Reading a nanobody interface with an SRPBCC family protein

The starting design is a nanobody that sits against an SRPBCC family protein, using both its CDR loops and its framework. Every structure and outcome here is computed by a model, and no binding has been measured.

Target: MEFYRIVNLKSSEQDLQHELTLSNLEEFCTEIFNLNTPTETDVQIGGIWGEFTLRRNEIKGGIRFALVECPNALCWTITTGYPPNPDSIIIHLTINRKEKDEVFIEEINEFLDDIEVNLKKFLQQN

Starting nanobody: QVQLQESGGGLVQAGGSLRLSCAASGRTFSIAIVGWFRQAPGKEREFVAAVNVDKGKTYNADSVKGRFTISRDNAKNTVSLQMNSLKPEDTAVYYCAAKDRGDGFGRRFEYWGQGTQVTVSS

Folding the sequences together gives this model.
């Protein structure tokens, strides 16, 4: 299953990779929080789905975040837009499930709504 | 700056309940998140539950979801952990901890209580 948010704000691959760090995580996402001091690629987090290792990787267009131990293989990317929306930021979340779970879908949407609002605020401040 | 003091630990039978309390004093307005952690003998400290002070939203580790409830009493400046349906594997020292709002210190829990023992007998 796949979920999207479109943020009407222009950015670049370089800016997203520079600003969206594990140290800055709580500036653009308030539904998860660091439990320890992050490395460049890993941090322990608590949040909406409990405790996980969060992994950050740079990708073409931006950044990928993954819940390492998650049985649903939950991950999301934050990347620059492409036509028809080249002047936007795309938040794309995937899980390895095909069937609906209403409670879990509501949690995913709550998580994505949180990122959409706070990411825009965070990037506009800088 | 912030002092945290836990209370309410003890011995309880499996299936029973306990309520832990954490009293905060000092510069409490600077706290962004209050949480509970636990450490069993020979194990690493693990996350149990947290509350975001501004939003009031609560978070639970999977192992305690549906059994433990964190709550905050603004009037008394306390955070509580209601522990229901206790199991022997819940036996640990329970710590209250807090994260500051500060940018440099918001990466980890900076303030810790001394801990309170919870023992769940079968």
């Amino acid at each position: 299953m796949e979920f999207y948010r479109i943020v009407n704000l222009k950015s670049s691959e370089q800016d997203l990779q520079h600003e969206l760090t594990l140290s800055n995580l709580e500036e653009f996402c308030t539904e998860i929080f660091n439990l320890n001091t992050p490395t460049e690629t890993d941090v322990q987090i608590g949040g909406i789905w409990g405790e996980f290792t969060l992994r950050r990787n740079e990708i073409k267009g931006g950044i990928r975040f993954a819940l390492v131990e998650c049985p649903n293989a939950l991950c999301w990317t934050i990347t620059t837009g492409y036509p028809p929306n080249p002047d936007s930021i795309i938040i794309h979340l995937t899980i390895n499930r095909k069937e609906k779970d209403e409670v879990f879908i509501e949690e995913i949407n709550e998580f994505l709504d949180d990122i959409e609002v706070n990411l825009k605020k965070f990037l506009q401040q800088n | 700056q912030v002092q945290l003091q836990e209370s309410g630990g003890g011995l309880v039978q499996a299936g029973g309940s306990l309520r832990l309390s954490c009293a905060a004093s000092g510069r409490t307005f600077s706290i962004a998140i209050v949480g509970w952690f636990r450490q069993a003998p020979g194990k690493e400290r693990e996350f149990v539950a947290a509350v975001n002070v501004d939003k009031g939203k609560t978070y639970n580790a999977d192992s305690v979801k549906g059994r433990f409830t964190i709550s905050r009493d603004n009037a008394k400046n306390t955070v509580s952990l209601q522990m229901n349906s206790l199991k022997p594997e819940d036996t640990a020292v329970y710590y209250c901890a807090a994260k500051d709002r500060g940018d440099g210190f918001g990466r980890r829990f900076e303030y810790w209580g001394q801990g309170t023992q919870v023992t769940v007998s079968s």

Numbering is sequential along each chain and follows no antibody scheme. Binder I33, F37, F47, A50, Y59 and F109 cover a hydrophobic patch formed by target F33 and L35. Nearby, binder K55, K57 and K99 form salt bridges with target glutamates. Each design below is compared with the baseline, the best design so far.

What happens with A32T, at a CDR1 alanine that has no steady contact with the target?

Prediction: The design scores above the start and becomes the baseline. The threonine makes no steady contact either, while binder Y59 and R108 lose some of theirs, so the contacts do not explain the gain.

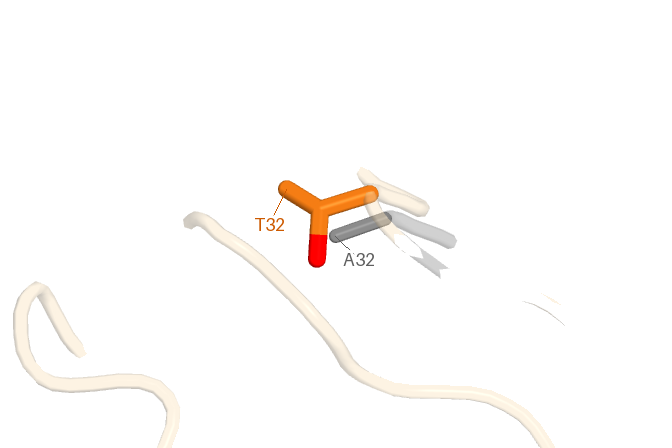
A32T is shown with the old side chain gray and the new one orange; target residues, blue in close-ups, are too distant to appear here. In every panel, a dashed line is a polar contact in that particular model; only those that persist from model to model count as bonds in the text.

In CDR3, R107 only grazes target S23 and N34. How does R107F fare?

Prediction: It scores far below the baseline, although the phenylalanine rests against target T37 and P38 and binder Y59 and F109 gain contacts. Losing a positive charge near an acidic surface may outweigh the added packing.

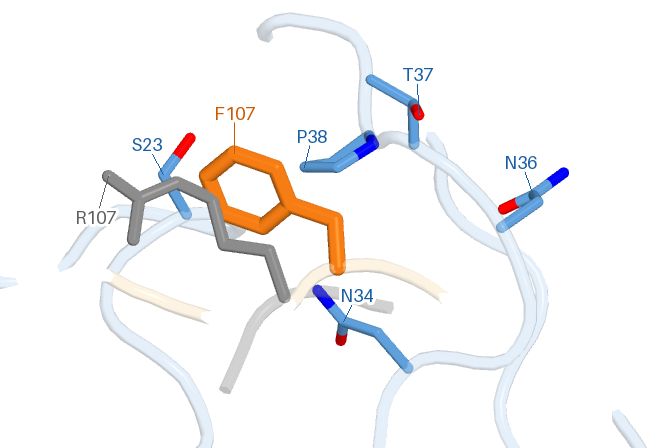
R107F is shown with target S23, N34, N36, T37 and P38.

Y59 in CDR2 hydrogen-bonds to target E31 and lies against target F33, G47 and I48. What does Y59S do?

Prediction: This design scores far below the baseline, and the model cannot place it on the target with confidence. Serine keeps a hydroxyl but probably lacks the reach and broad surface that the ring supplies.

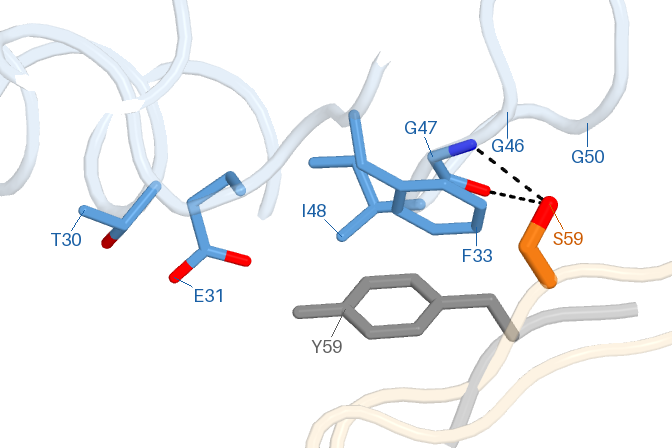
Y59S appears with target residues including T30, E31, F33, G47 and I48.

K99 in CDR3 forms a salt bridge with target E26, touches target F33 and hydrogen-bonds to the backbone of target N34. What follows from K99L?

Prediction: The result is far below the baseline, with no reliable placement of the binder. Leucine can make neither polar interaction, which is the likely cost.

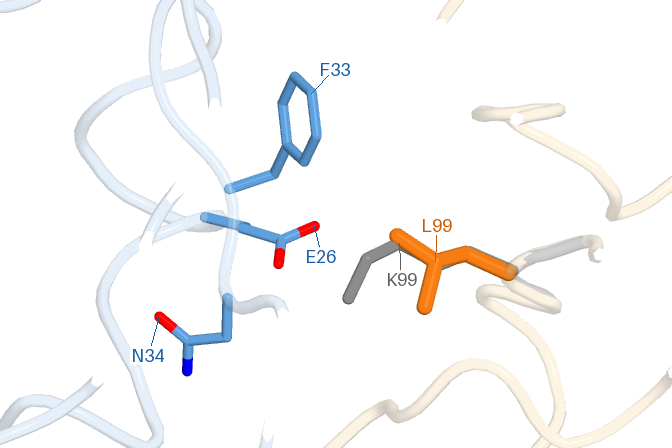
K99L is laid onto the earlier design's pose beside target E26, F33 and N34.

N52 in CDR2 brushes target T30. Where does N52D land?

Prediction: It scores below the baseline. The aspartate has no lasting target contact, though binder K55 gains a hydrogen bond to the backbone of target T30. A negative charge may be unwelcome so near the target's glutamates.

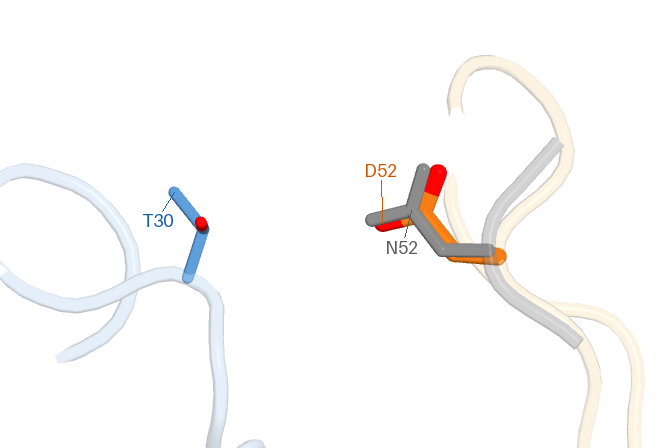
N52D is shown beside target T30.

F105 in CDR3 makes no steady target contact. What is the effect of F105L?

Prediction: Leucine scores above the baseline and is carried forward with A32T. It also lacks a steady contact, so the interface offers no clear reason.

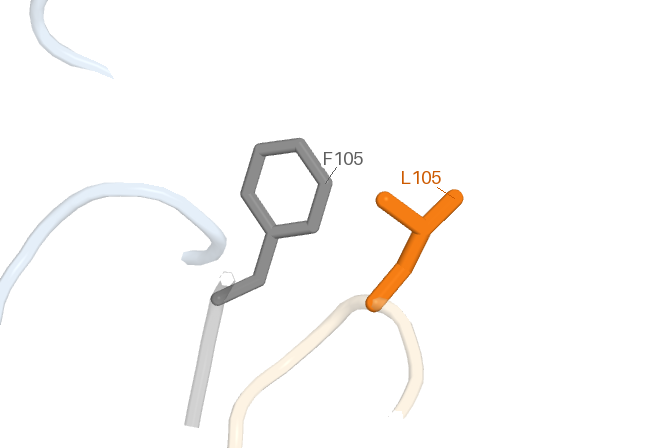
F105L is shown with the old binder laid onto the new pose and no target residue near enough to draw.

In this baseline, binder R107 lies along target E26 and forms a salt bridge with target E27. How does R107G compare?

Prediction: It falls far below the baseline. Glycine only skims target S23, E26 and N34, and the salt bridge is gone. Both a bulky and a minimal neutral replacement fare badly, which suggests that arginine's charge and reach matter.

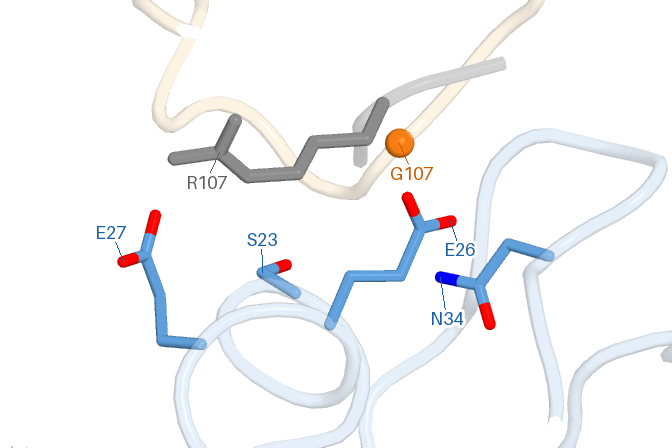
R107G appears with target S23, E26, E27 and N34.

Binder I33 in CDR1 rests against target F33. What comes of I33F?

Prediction: The design scores below the baseline. The new ring still meets target F33, but binder K99 no longer does. The larger side chain may crowd this part of the interface.

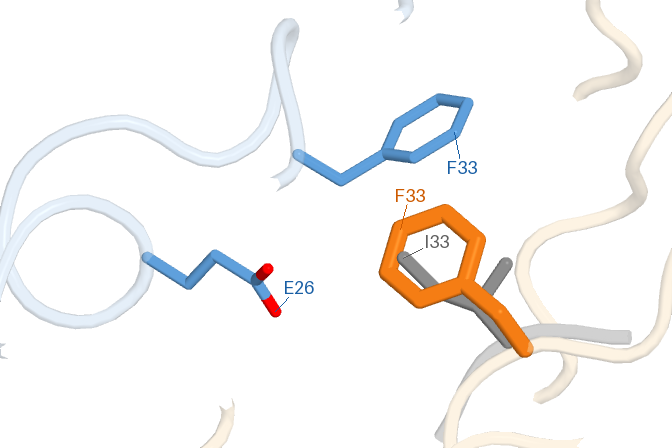
The binder's I33F is shown with target E26 and F33.

Binder K99 lies against target E26 and F33, pairing with the former's charge and hydrogen-bonding to the backbone of target N34. What about K99R?

Prediction: Arginine scores far below the baseline. It keeps the salt bridge but loses lysine's other contacts, and binder G106 loses its backbone hydrogen bond to target N34. Charge alone seems insufficient, perhaps because arginine's broad tip fits poorly where lysine's compact amine sits.

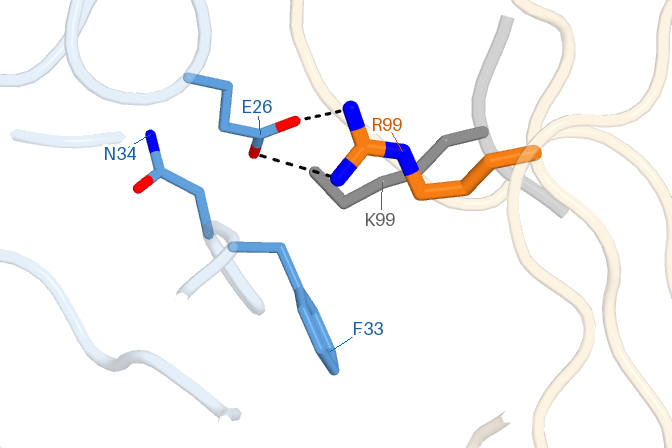
K99R is drawn with target E26, F33 and N34.

G106 in CDR3 hydrogen-bonds through its backbone to target N34. How does G106P turn out?

Prediction: It scores above the baseline and joins A32T and F105L. The hydrogen bond goes, as does binder K99's contact with target F33, but proline nestles against target S23 and P38, and binder L105 now meets target E27. The ring plausibly adds packing while restraining the loop in a suitable shape.

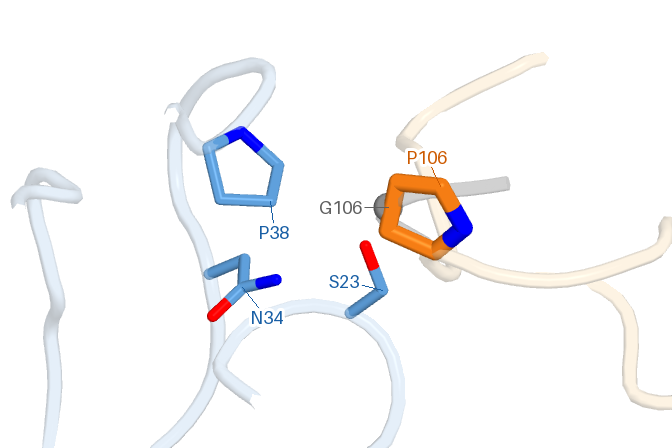
G106P appears with target S23, N34 and P38.

Binder I33 still leans on target F33. What does I33Y bring?

Prediction: This substitution scores far below the baseline. Tyrosine keeps that contact and adds a hydrogen bond to the backbone of target T30. CDR3 gains some contacts, but binder L105, P106 and R107 lose their packing against target E27, S23 and E26, respectively. As with phenylalanine, extra bulk may disturb the neighbouring loop.

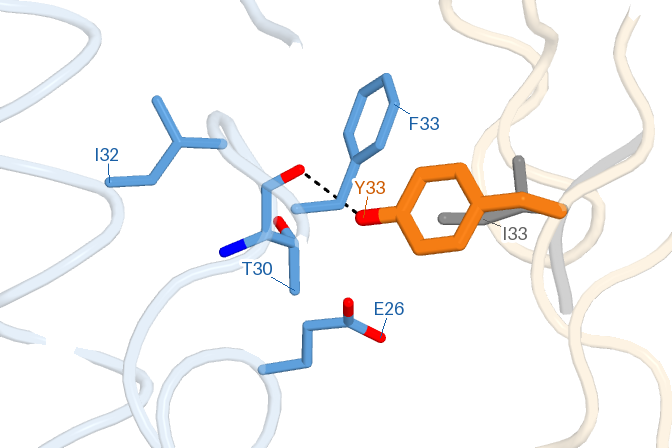
I33Y is shown with target E26, T30, I32 and F33.

Binder K99 retains its packing and salt bridge with target E26 and its bond to the backbone of target N34. Where does K99I stand?

Prediction: It lands far below the baseline. Isoleucine touches target F33 but makes none of those interactions. Together with leucine and arginine, it points to a need for both lysine's charge and its shape.

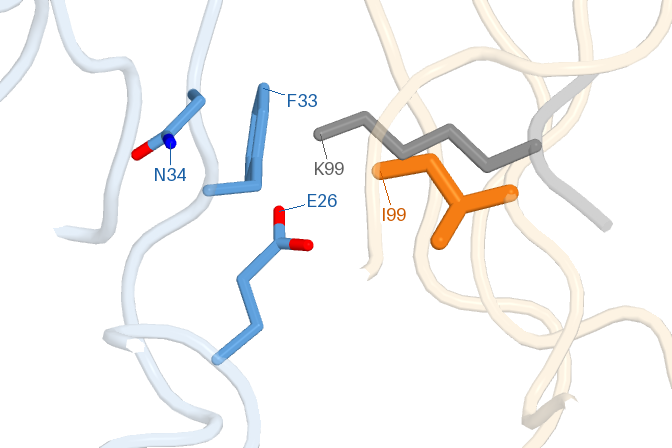
K99I appears beside target E26, F33 and N34.

D103 in CDR3 has no persistent contact with the target. What happens with D103S?

Prediction: The design scores about level with the baseline and is not kept. Serine finds no steady partner, and a new contact between binder L105 and target N24 brings no evident benefit.

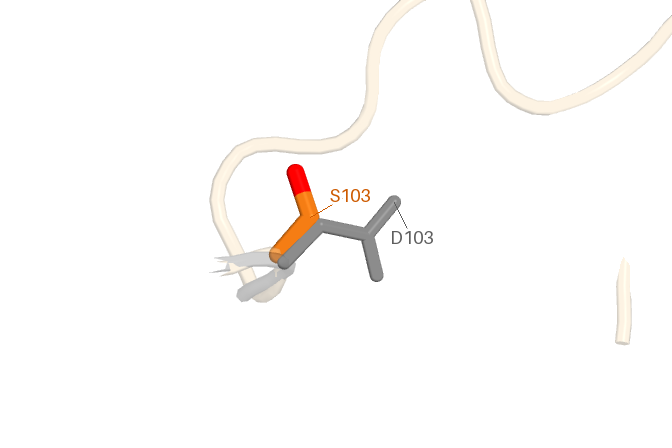
D103S is shown with no target residue close enough to draw.

F29 in CDR1 also has no steady target contact. How does F29D fare?

Prediction: It scores below the baseline. Aspartate does not engage the target, and binder F109 gains a contact with target F33, which leaves the drop unexplained. One possibility is that the original phenylalanine supports the fold of CDR1.

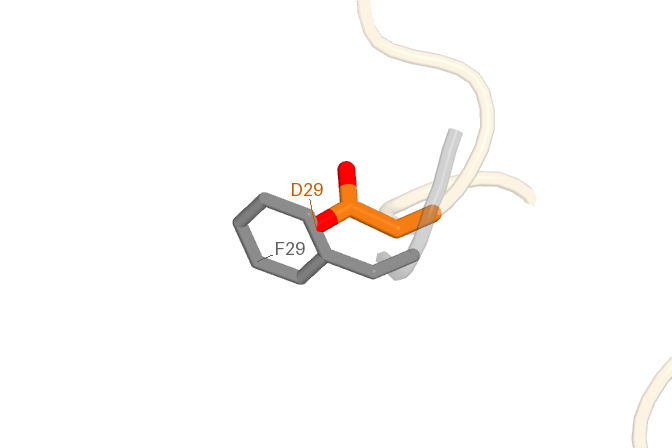
F29D appears with no target residue in drawing range.

K55 in CDR2 touches and hydrogen-bonds to target T30 and forms salt bridges with target E31 and D114. What follows from K55N?

Prediction: Asparagine scores far below the baseline. It makes only glancing contact with target T30, and binder P106 slips off target S23, though binder F109 meets target F33. The lost salt bridges are the likeliest cause.

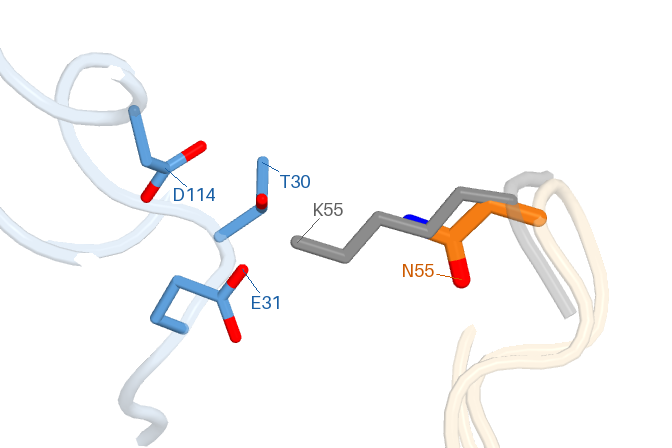
K55N is drawn with target T30, E31 and D114.

G102 in CDR3 holds no steady contact with the target. What does G102S do?

Prediction: It scores roughly even with the baseline, which stays as it is. Serine makes no lasting contact either, so a small side chain appears to be tolerated here.

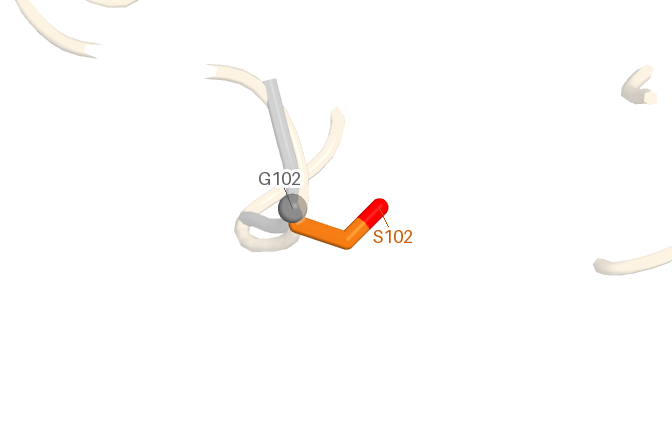
G102S is shown with no target residue near enough to include.

Binder P106 sits against target S23 and P38. How does P106T compare?

Prediction: The design scores far below the baseline. Threonine has no steady target contact, and binder L105 and R107 lose their packing against target E27 and E26, although binder F109 reaches target F33. This supports the idea that proline organizes the loop.

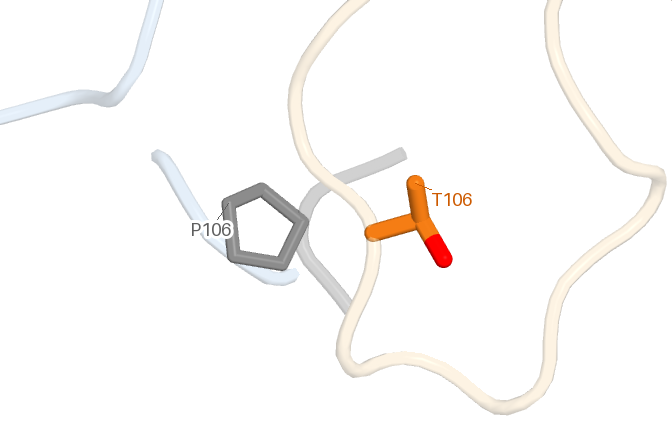
P106T is shown with the old binder laid onto the new pose and no target residue close enough to draw.

The best design overall carries A32T, F105L and G106P. It scores far above the start, and its interface is predicted with confidence.

Final nanobody: QVQLQESGGGLVQAGGSLRLSCAASGRTFSITIVGWFRQAPGKEREFVAAVNVDKGKTYNADSVKGRFTISRDNAKNTVSLQMNSLKPEDTAVYYCAAKDRGDGLPRRFEYWGQGTQVTVSS

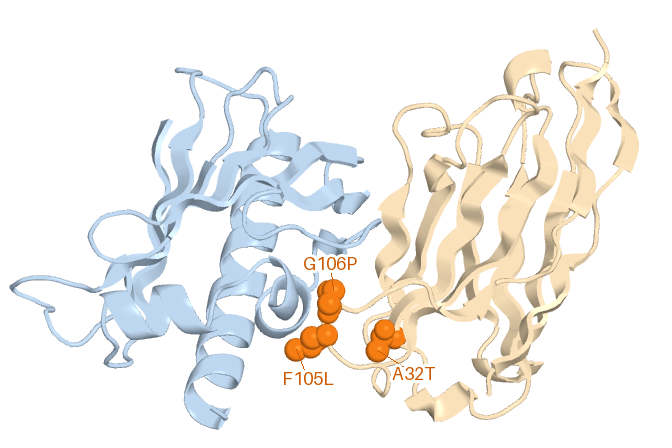
The final complex shows the target in pale blue and the binder in pale orange, with side chains that differ from the start as orange spheres.

The predictions favor a binder that covers target F33 and L35 with hydrophobic side chains and meets the nearby acidic residues with positive ones. Over the hydrophobic patch, they prefer isoleucine at binder position 33 and tyrosine at 59. Binder F37, F47 and A50 complete that cover, and K57 pairs with target E31 and E110, though these positions are untested.

Along the acidic edge, they favor binder K55 facing target E31 and D114, binder R107 facing target E27, and specifically lysine at binder position 99 to reach both target E26 and the backbone of target N34. Proline suits binder position 106, against target S23 and P38. Binder T32 and L105 are preferred for less evident reasons.

The changes to avoid, by these predictions, are removing the positive charges at binder positions 55, 99 and 107, placing an aromatic ring at 33, shrinking Y59 to serine, trading P106 for threonine, and introducing aspartate at 29 or 52.